Researcher: The surface this minibinder covers on glyoxylate reductase from Chloroflexota is mostly loops, with a little helix.

The target sequence is MIKQKVFATRARVPEAIKLLQSLFDVEVWHENTPPPKNVLIEKAALCNAIMTEVDDQIDEDILESGKGNLKIIANRAVGYNNINIEAATSHNITITNTPGILAETCADMTFALILSIARKVVFGDRAVRNGEWTVFDQVPYLGTDVYGKKLGIVGLGDIGEKVVKRSIGFEMDVYYHARTEKTELEEKYGVTRLGLDEILSTCDYVSLHVPLNPETEQMISSKELGLMQESSFLINTSRGPIVDLDALNTALTAGQIKGAAIDVTDPEPIPIGHPILKNENIIITPHIASASKATFTAMGVAAANNIIAALQNNTIPSPVN

The starting binder, 63 residues long, is MTKEEKRERLIELYKEFAELADENDADDEIVSDLYEIYKKAVKNGENYDFAISRMEVAIERLR

This is the structural model for those sequences.
């Protein structure tokens, strides 16, 4: 019997590839860069499904070549800006994403950043590697305790709630700012709602978990940083444009806040000459808050399960069109 | 549609999307992505058809 054909644009998730191979005739692109457009056109015409990554550009030419044969493109990501959804719909091609998987992993990263900036972990590791550890002297490395401190959560959605859950283990006093009162979460976790200015002026750690929109763009700038305590820290794992990066560098340099840890910048990548890269009171990671092996794998398996459902004529778990 | 007509339609669609997203507690990643598409199109004066299409899909999913 002839099996239905699947093309995977990457070999990144072996578990997802094995799952698909158990049911279908699977071809895998083994290079770490996107297949060229001519390859994507060919595979769309020959295959019943394609599993894609966010850096694959799926335009109308590719989707048109799949007309009548390609049933689904399963994107291994929450976002799908890389795919022309209207063209896919016009050719009866289902597009899927992988929502609801990354929140725990992002909450873990939020605490990794809190702990790392508070206790100077990156600074200390760098000092050792640079040969600066020549005597026993703890004074240059004195950090700030996290346990029992005030944590301000700006945006109490899925990720924010999971950060609150983790803060219990550190015995933190948790305050939050959100557009609406979260009565159920106040009861469940003992968190207290405050206005943004009060969060900024009161909390030892301020963590940002809001989406990017007109109200949150530049929400943290010179004024807001000026409200924060000299001993406090800013954490951002949401979106770069929420924080004015130049204002942040100025605040850190002037000692207006103790430190910051960010996984996102505006722009991305951060320009190599940006002055904040010389600031020792900030940790910057390259947009990896969702990037654990388990979550990476689970998103691949979810994409594979969307393909399986489509090709077996079952309800597709996460269609976007 | 003229370029200016497309711009006005995109602005109206974004406002509708933003209201529905707030009412339905839409996924923060999607909210952020749609704002970035909207902002880029309006700022650069280009790619309106793509942005309009993405807004229409997002709105329909929230209804």
């Amino acid at each position: 019997m002839i099996k239905q054909k699947v093309f995977a644009t990457r070999a990144r998730v072996p578990e997802a590839i094995k799952l698909l191979q158990s049911l279908f005739d699977v071809e895998v692109w083994h290079e770490n860069t996107p297949p060229p457009k001519n390859v994507l056109i060919e595979k769309a015409a020959l295959c019943n499904a394609i599993m894609t990554e966010v850096d694959d550009q799926i335009d109308e030419d590719i989707l048109e070549s799949g007309k009548g044969n390609l049933k689904i493109i399963a994107n291994r990501a929450v976002g799908y800006n890389n795919i022309n959804i209207e063209a896919a719909t016009s050719h009866n091609i289902t597009i899927t994403n992988t929502p609801g998987i990354l929140a725990e992993t992002c909450a873990d990263m939020t605490f990794a950043l809190i702990l790392s900036i508070a206790r100077k972990v990156v600074f200390g590791d760098r000092a050792v590697r640079n040969g600066e550890w020549t005597v026993f002297d703890q004074v240059p490395y004195l950090g700030t305790d996290v346990y029992g401190k005030k944590l301000g959560i700006v945006g109490l959605g899925d990720i924010g709630e999971k950060v609150v859950k983790r803060s219990i283990g550190f015995e933190m006093d948790v305050y939050y700012h959100a557009r609406t009162e979260k009565t159920e979460l106040e009861e469940k976790y003992g968190v207290t709602r405050l206005g943004l200015d009060e969060i900024l002026s009161t909390c030892d750690y301020v963590s940002l978990h809001v989406p990017l929109n007109p109200e949150t763009e530049q929400m943290i700038s010179s004024k807001e940083l000026g409200l924060m305590q000299e001993s406090s820290f800013l954490i951002n794992t949401s979106r770069g444009p929420i924080v004015d990066l130049d204002a942040l560098n100025t605040a850190l340099t002037a000692g207006q806040i103790k430190g910051a840890a960010i996984d996102v910048t505006d722009p991305e990548p951060i320009p190599i000459g940006h002055p904040i890269l010389k600031n020792e009171n900030i940790i910057i990671t390259p947009h990896i808050a969702s990037a654990s092996k388990a979550t990476f794998t689970a998103m691949g398996v979810a994409a594979a399960n969307n393909i399986i459902a489509a090709l077996q004529n079952n309800t597709i778990p996460s269609p976007v069109n | 549609m003229t370029k200016e007509e497309k711009r006005e339609r995109l602005i109206e669609l974004y406002k509708e999307f933003a209201e529905l997203a707030d009412e339905n507690d839409a996924d923060d990643e999607i909210v952020s992505d749609l704002y970035e598409i909207y902002k880029k199109a309006v700022k650069n004066g280009e790619n309106y058809d793509f942005a309009i299409s993405r807004m229409e899909v997002a709105i329909e999913r929230l209804r």

How do they meet?

Modeller: The binder's second helix lies across the target's V78, Y80 and N81, its loop from P211 to E217, and its R239. The first helix reaches target R179 and P214, and the third reaches Y80, N81, I85, E86, P319 and V320. All structures and binding effects here are computed, not measured.

Researcher: What does L34M do? The binder's L34, in the second helix, has no stable contact with the target.

Modeller: Predicted affinity is essentially unchanged. The methionine only grazes target N81, probably too lightly to matter, and the starting design remains the incumbent.

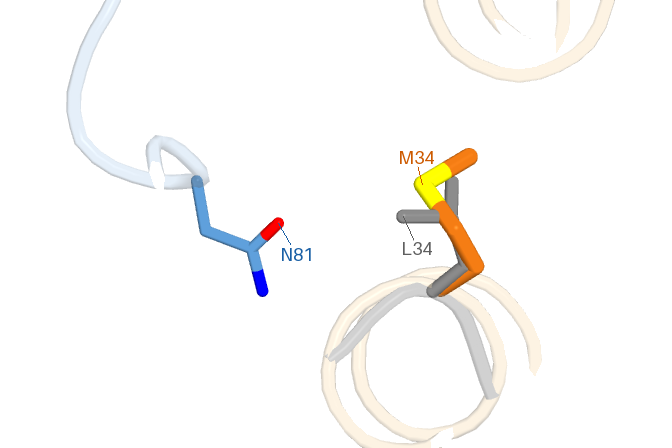
The L34M swap beside target N81, with the old side chain gray, the new one orange and the target residue blue. Each close-up shows one of several predicted models, with close polar atoms joined by dashes; some don't hold up in repeat predictions, and the text doesn't count them.

Researcher: And R61H, in the third helix? The arginine hydrogen-bonds to the backbone of target P319 and rests against V320.

Modeller: The predicted effect is neutral. Histidine keeps the V320 contact without the hydrogen bond, which suggests that bond contributes little.

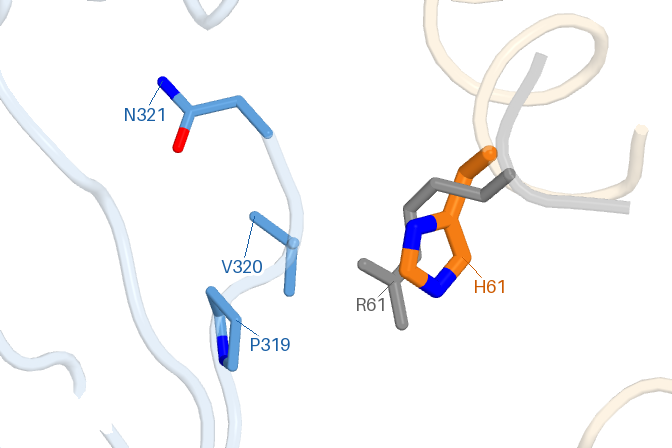
The R61H swap with target P319, V320 and N321.

Researcher: In the same helix, F50 brushes target N81 and I83. What about F50T?

Modeller: This variant is predicted to bind about as well as the incumbent. Threonine just reaches target E86, and binder V57 loses contact with target I85. The ring seems dispensable in this setting, but the swap is not kept.

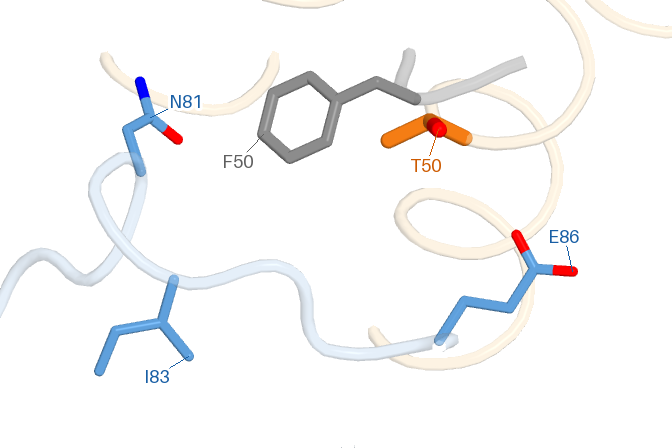
The F50T swap with target N81, I83 and E86.

Researcher: K39, in the binder's second helix, forms a salt bridge with target E217. How does K39A fare?

Modeller: There is no clear predicted gain or loss. Alanine makes no lasting target contact, so the bridge appears optional, perhaps because water competes well for both charges.

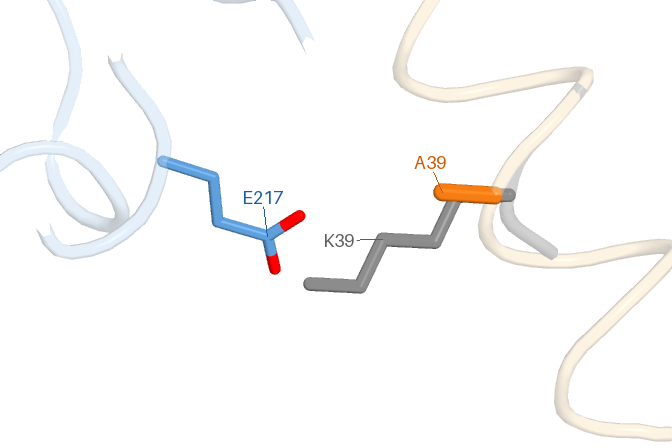
The K39A swap with target E217.

Researcher: What happens with D33H? That second-helix aspartate lies against target N81 and pairs with the charge of R239.

Modeller: It is predicted to bind more weakly. The variant cannot be placed reliably on the target, so its contacts are unknown. A plausible cause is that histidine lacks the negative charge that complements R239.

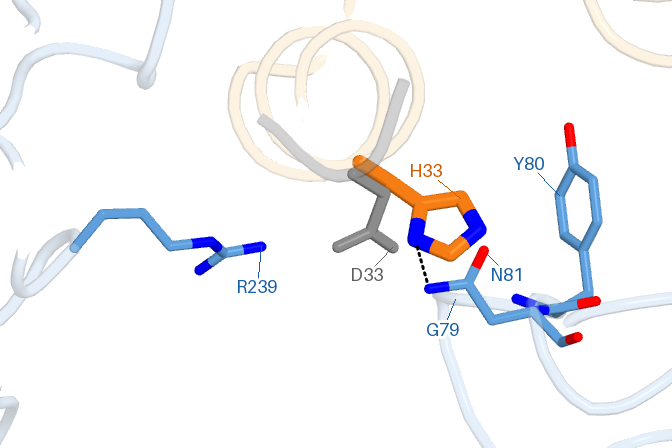
The D33H swap with target G79, Y80, N81 and R239.

Researcher: And K39Y, again replacing the lysine that pairs with target E217?

Modeller: That gives a large predicted loss, with no dependable bound structure to explain it. Since alanine gives up the salt bridge harmlessly, the likelier problem is accommodating a bulky, rigid ring.

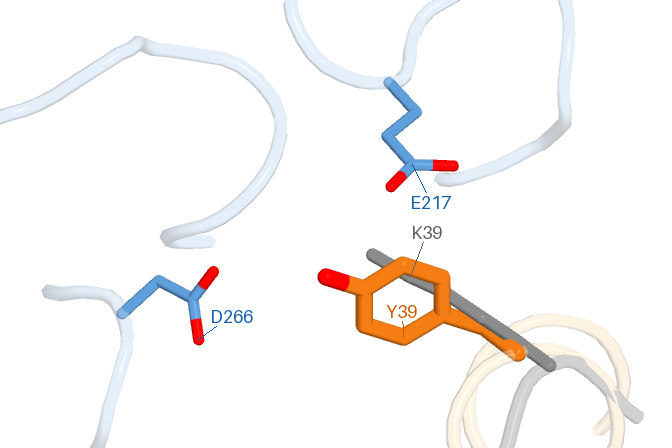
The K39Y swap with target E217 and D266.

Researcher: Back at binder R61, which touches target P319 and V320, what does R61Q do?

Modeller: Predicted binding holds level. Glutamine preserves both the hydrogen bond to the P319 backbone and the V320 contact, so a positive charge seems unnecessary here. The starting design is still the incumbent.

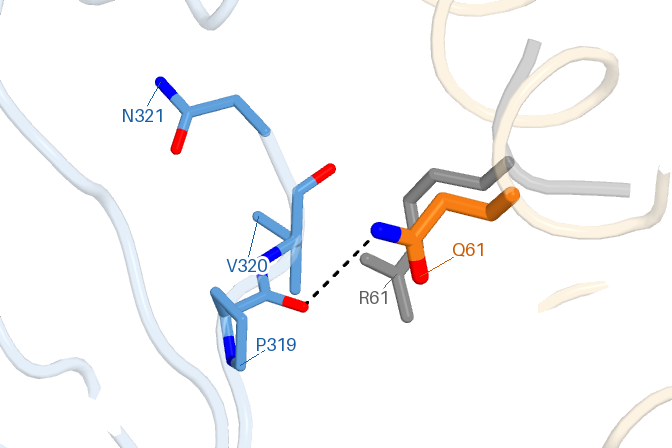
The R61Q swap with target P319, V320 and N321.

Researcher: S32, in the binder's second helix, sits against target L212 and R239 and hydrogen-bonds to the L212 backbone. What about S32Q?

Modeller: Predicted affinity decreases sharply. No trustworthy binding arrangement emerges, but a serine that bonds to the target's backbone must lie close to it, and glutamine may be too long for that space.

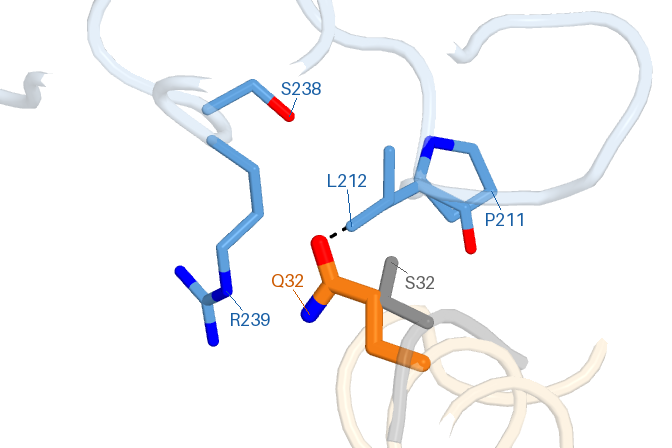
The S32Q swap with target P211, L212, S238 and R239.

Researcher: How about R54Q, in the third helix? The arginine leans on target Y80 and hydrogen-bonds to N81.

Modeller: This variant is predicted to bind much more tightly and becomes the incumbent. Glutamine hydrogen-bonds to the backbone of target Y80, I83 and I85 and nestles against I85, while binder R61 loses its bond to P319. Loops often leave backbone groups free, and glutamine's amide can both donate and accept hydrogen bonds. That probably suits this stretch better than the longer arginine, whose side chain only donates.

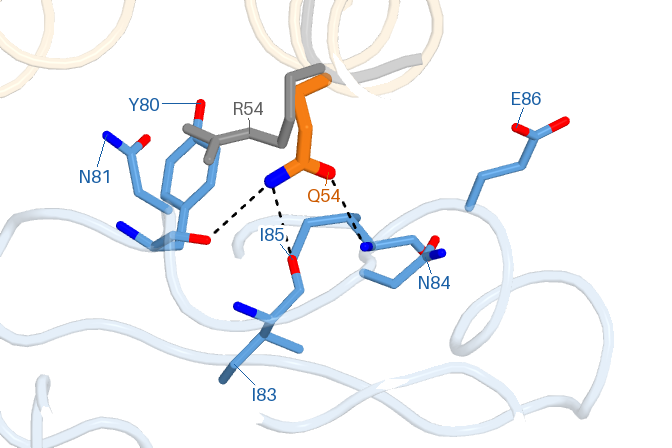
The R54Q swap with target Y80, N81, I83, N84, I85 and E86.

Researcher: With R54Q carried forward, binder F50 rests on target N84. What does F50Y do?

Modeller: The predicted effect is strongly negative. Tyrosine hydrogen-bonds to the backbone of target N81, and binder R61 regains its P319 bond. However, binder Q54 loses its bonds to Y80 and I85, and the backbone of binder D33 loses one to N81. The added hydroxyl seems to win its own bond by disturbing a more valuable network, so phenylalanine stays.

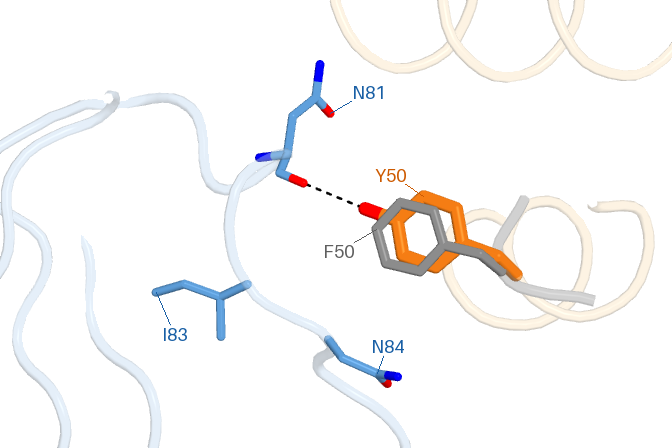
The F50Y swap with target N81, I83 and N84.

Researcher: And L34M on this incumbent, where the leucine skims target Y80?

Modeller: It is predicted to boost binding, making L34M/R54Q the incumbent. Methionine settles against Y80, and binder Q54 gains a hydrogen bond to target N81, although binder D33 no longer packs against that residue. The flexible, unbranched side chain may fit the aromatic ring better. Because the same swap is neutral in the starting design, its benefit appears to depend on Q54.

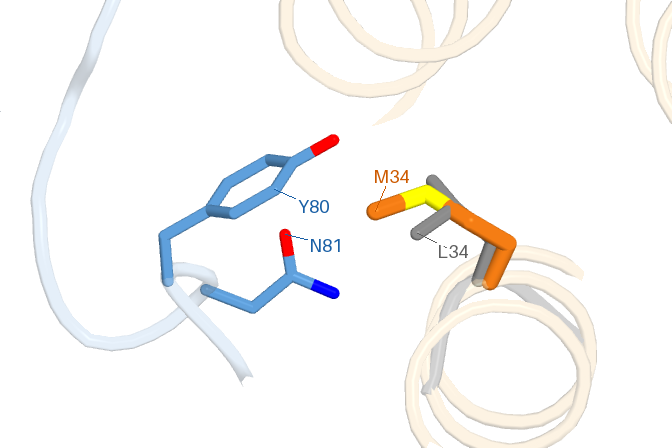
The L34M swap with target Y80 and N81.

Researcher: In the binder's first helix, D22 makes a salt bridge with target R179. What follows from D22Y?

Modeller: Predicted affinity stays about the same, and the incumbent stands. Tyrosine lies against target R179 and T180, while the backbone of binder E29 loses a hydrogen bond to R239. The new packing may roughly repay the lost polar contacts.

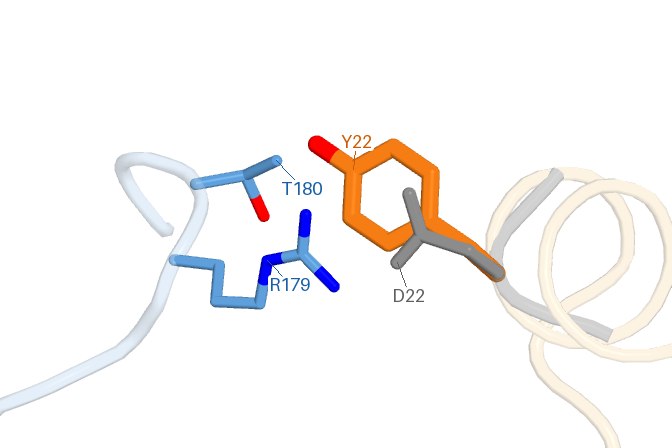
The D22Y swap with target R179 and T180.

Researcher: What about S32Y? The incumbent's serine still bonds to the target's L212 backbone and touches L212 and R239.

Modeller: It is predicted to diminish binding greatly. Tyrosine touches both residues but drops the hydrogen bond. Binder E29 loses its backbone bond to R239, D33 its salt bridge with R239, and M34 its contact with Y80. New contacts appear, from binder D25 to target K182, D27 to V78 and D33 to the Y80 backbone, but do not compensate. The ring probably levers the second helix out of position.

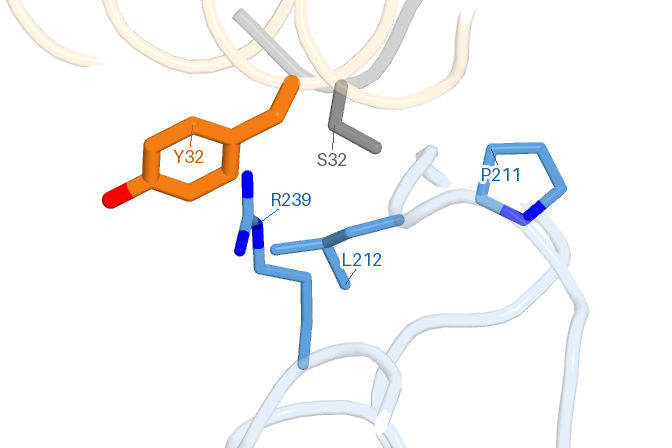
The S32Y swap with target P211, L212 and R239.

Researcher: And S32W, replacing the same serine beside target L212 and R239?

Modeller: This variant is predicted to bind far more weakly. Its placement is too uncertain to read contacts from, though crowding by so large a side chain would agree with the glutamine and tyrosine results.

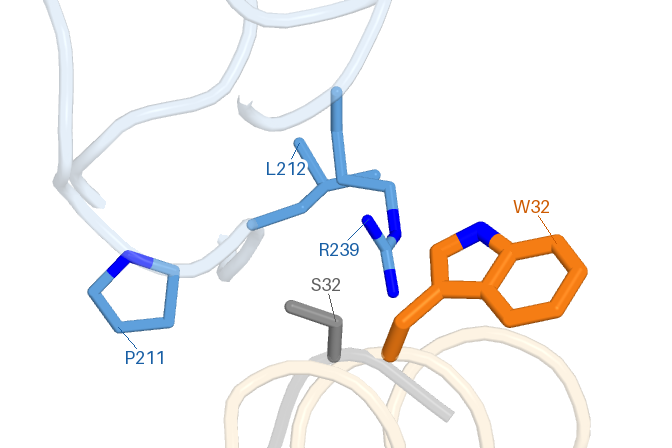
The S32W swap with target P211, L212 and R239.

Researcher: How does S32D fare, putting a negative charge where the serine meets target L212 and R239?

Modeller: It brings a predicted loss, though a smaller one than the other swaps here. Aspartate keeps the bond to the L212 backbone, touches R239 and forms a salt bridge with it. Yet binder D33 loses its own bridge to R239, E29 its backbone bond to R239, and E36 its contact with L212, while D25 and D27 gain contacts with target K182 and V78, respectively. The slightly larger residue may compete for an arginine already served by the binder's E29, D33 and E36.

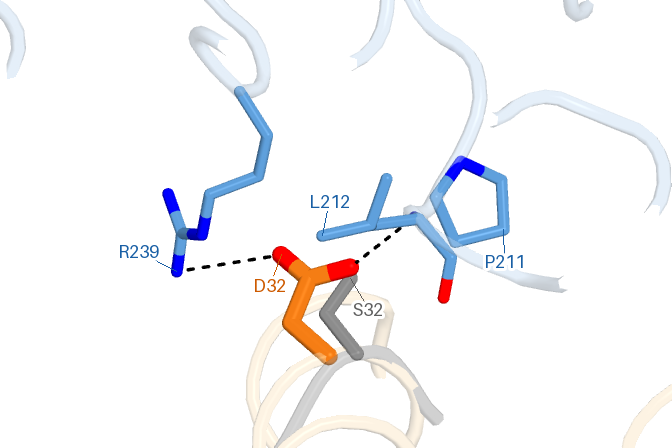
The S32D swap with target P211, L212 and R239.

Researcher: Which design comes out best overall?

Modeller: L34M/R54Q, which has a confidently modelled interface and is predicted to bind much more tightly than the start.

Its sequence is MTKEEKRERLIELYKEFAELADENDADDEIVSDMYEIYKKAVKNGENYDFAISQMEVAIERLR

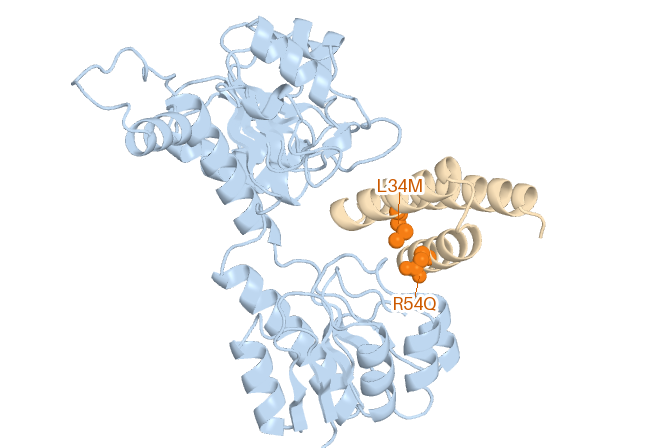
The whole final complex, with the target pale blue, the binder pale orange and the side chains changed by L34M/R54Q as orange spheres.

Researcher: So what does this target want from a binder?

Modeller: The predictions favor glutamine at binder position 54, bonding to the target backbone at Y80, I83 and I85, and, alongside it, methionine at 34 against Y80. They also favor a small serine at 32 against the L212 backbone, and aspartate at 33, joining E29 and E36 around target R239. Binder Y14, I30, V31, Y35 and I37 supply further packing, though no variant tests them.

Positions 22, 39 and 61 can each give up their charge with little predicted effect. The swaps to avoid, by these predictions, are larger residues at 32, histidine at 33, tyrosine at 39 and, with Q54 present, tyrosine at 50. A new contact seems a poor trade when it disturbs the bonds around target R239 or the Y80 loop.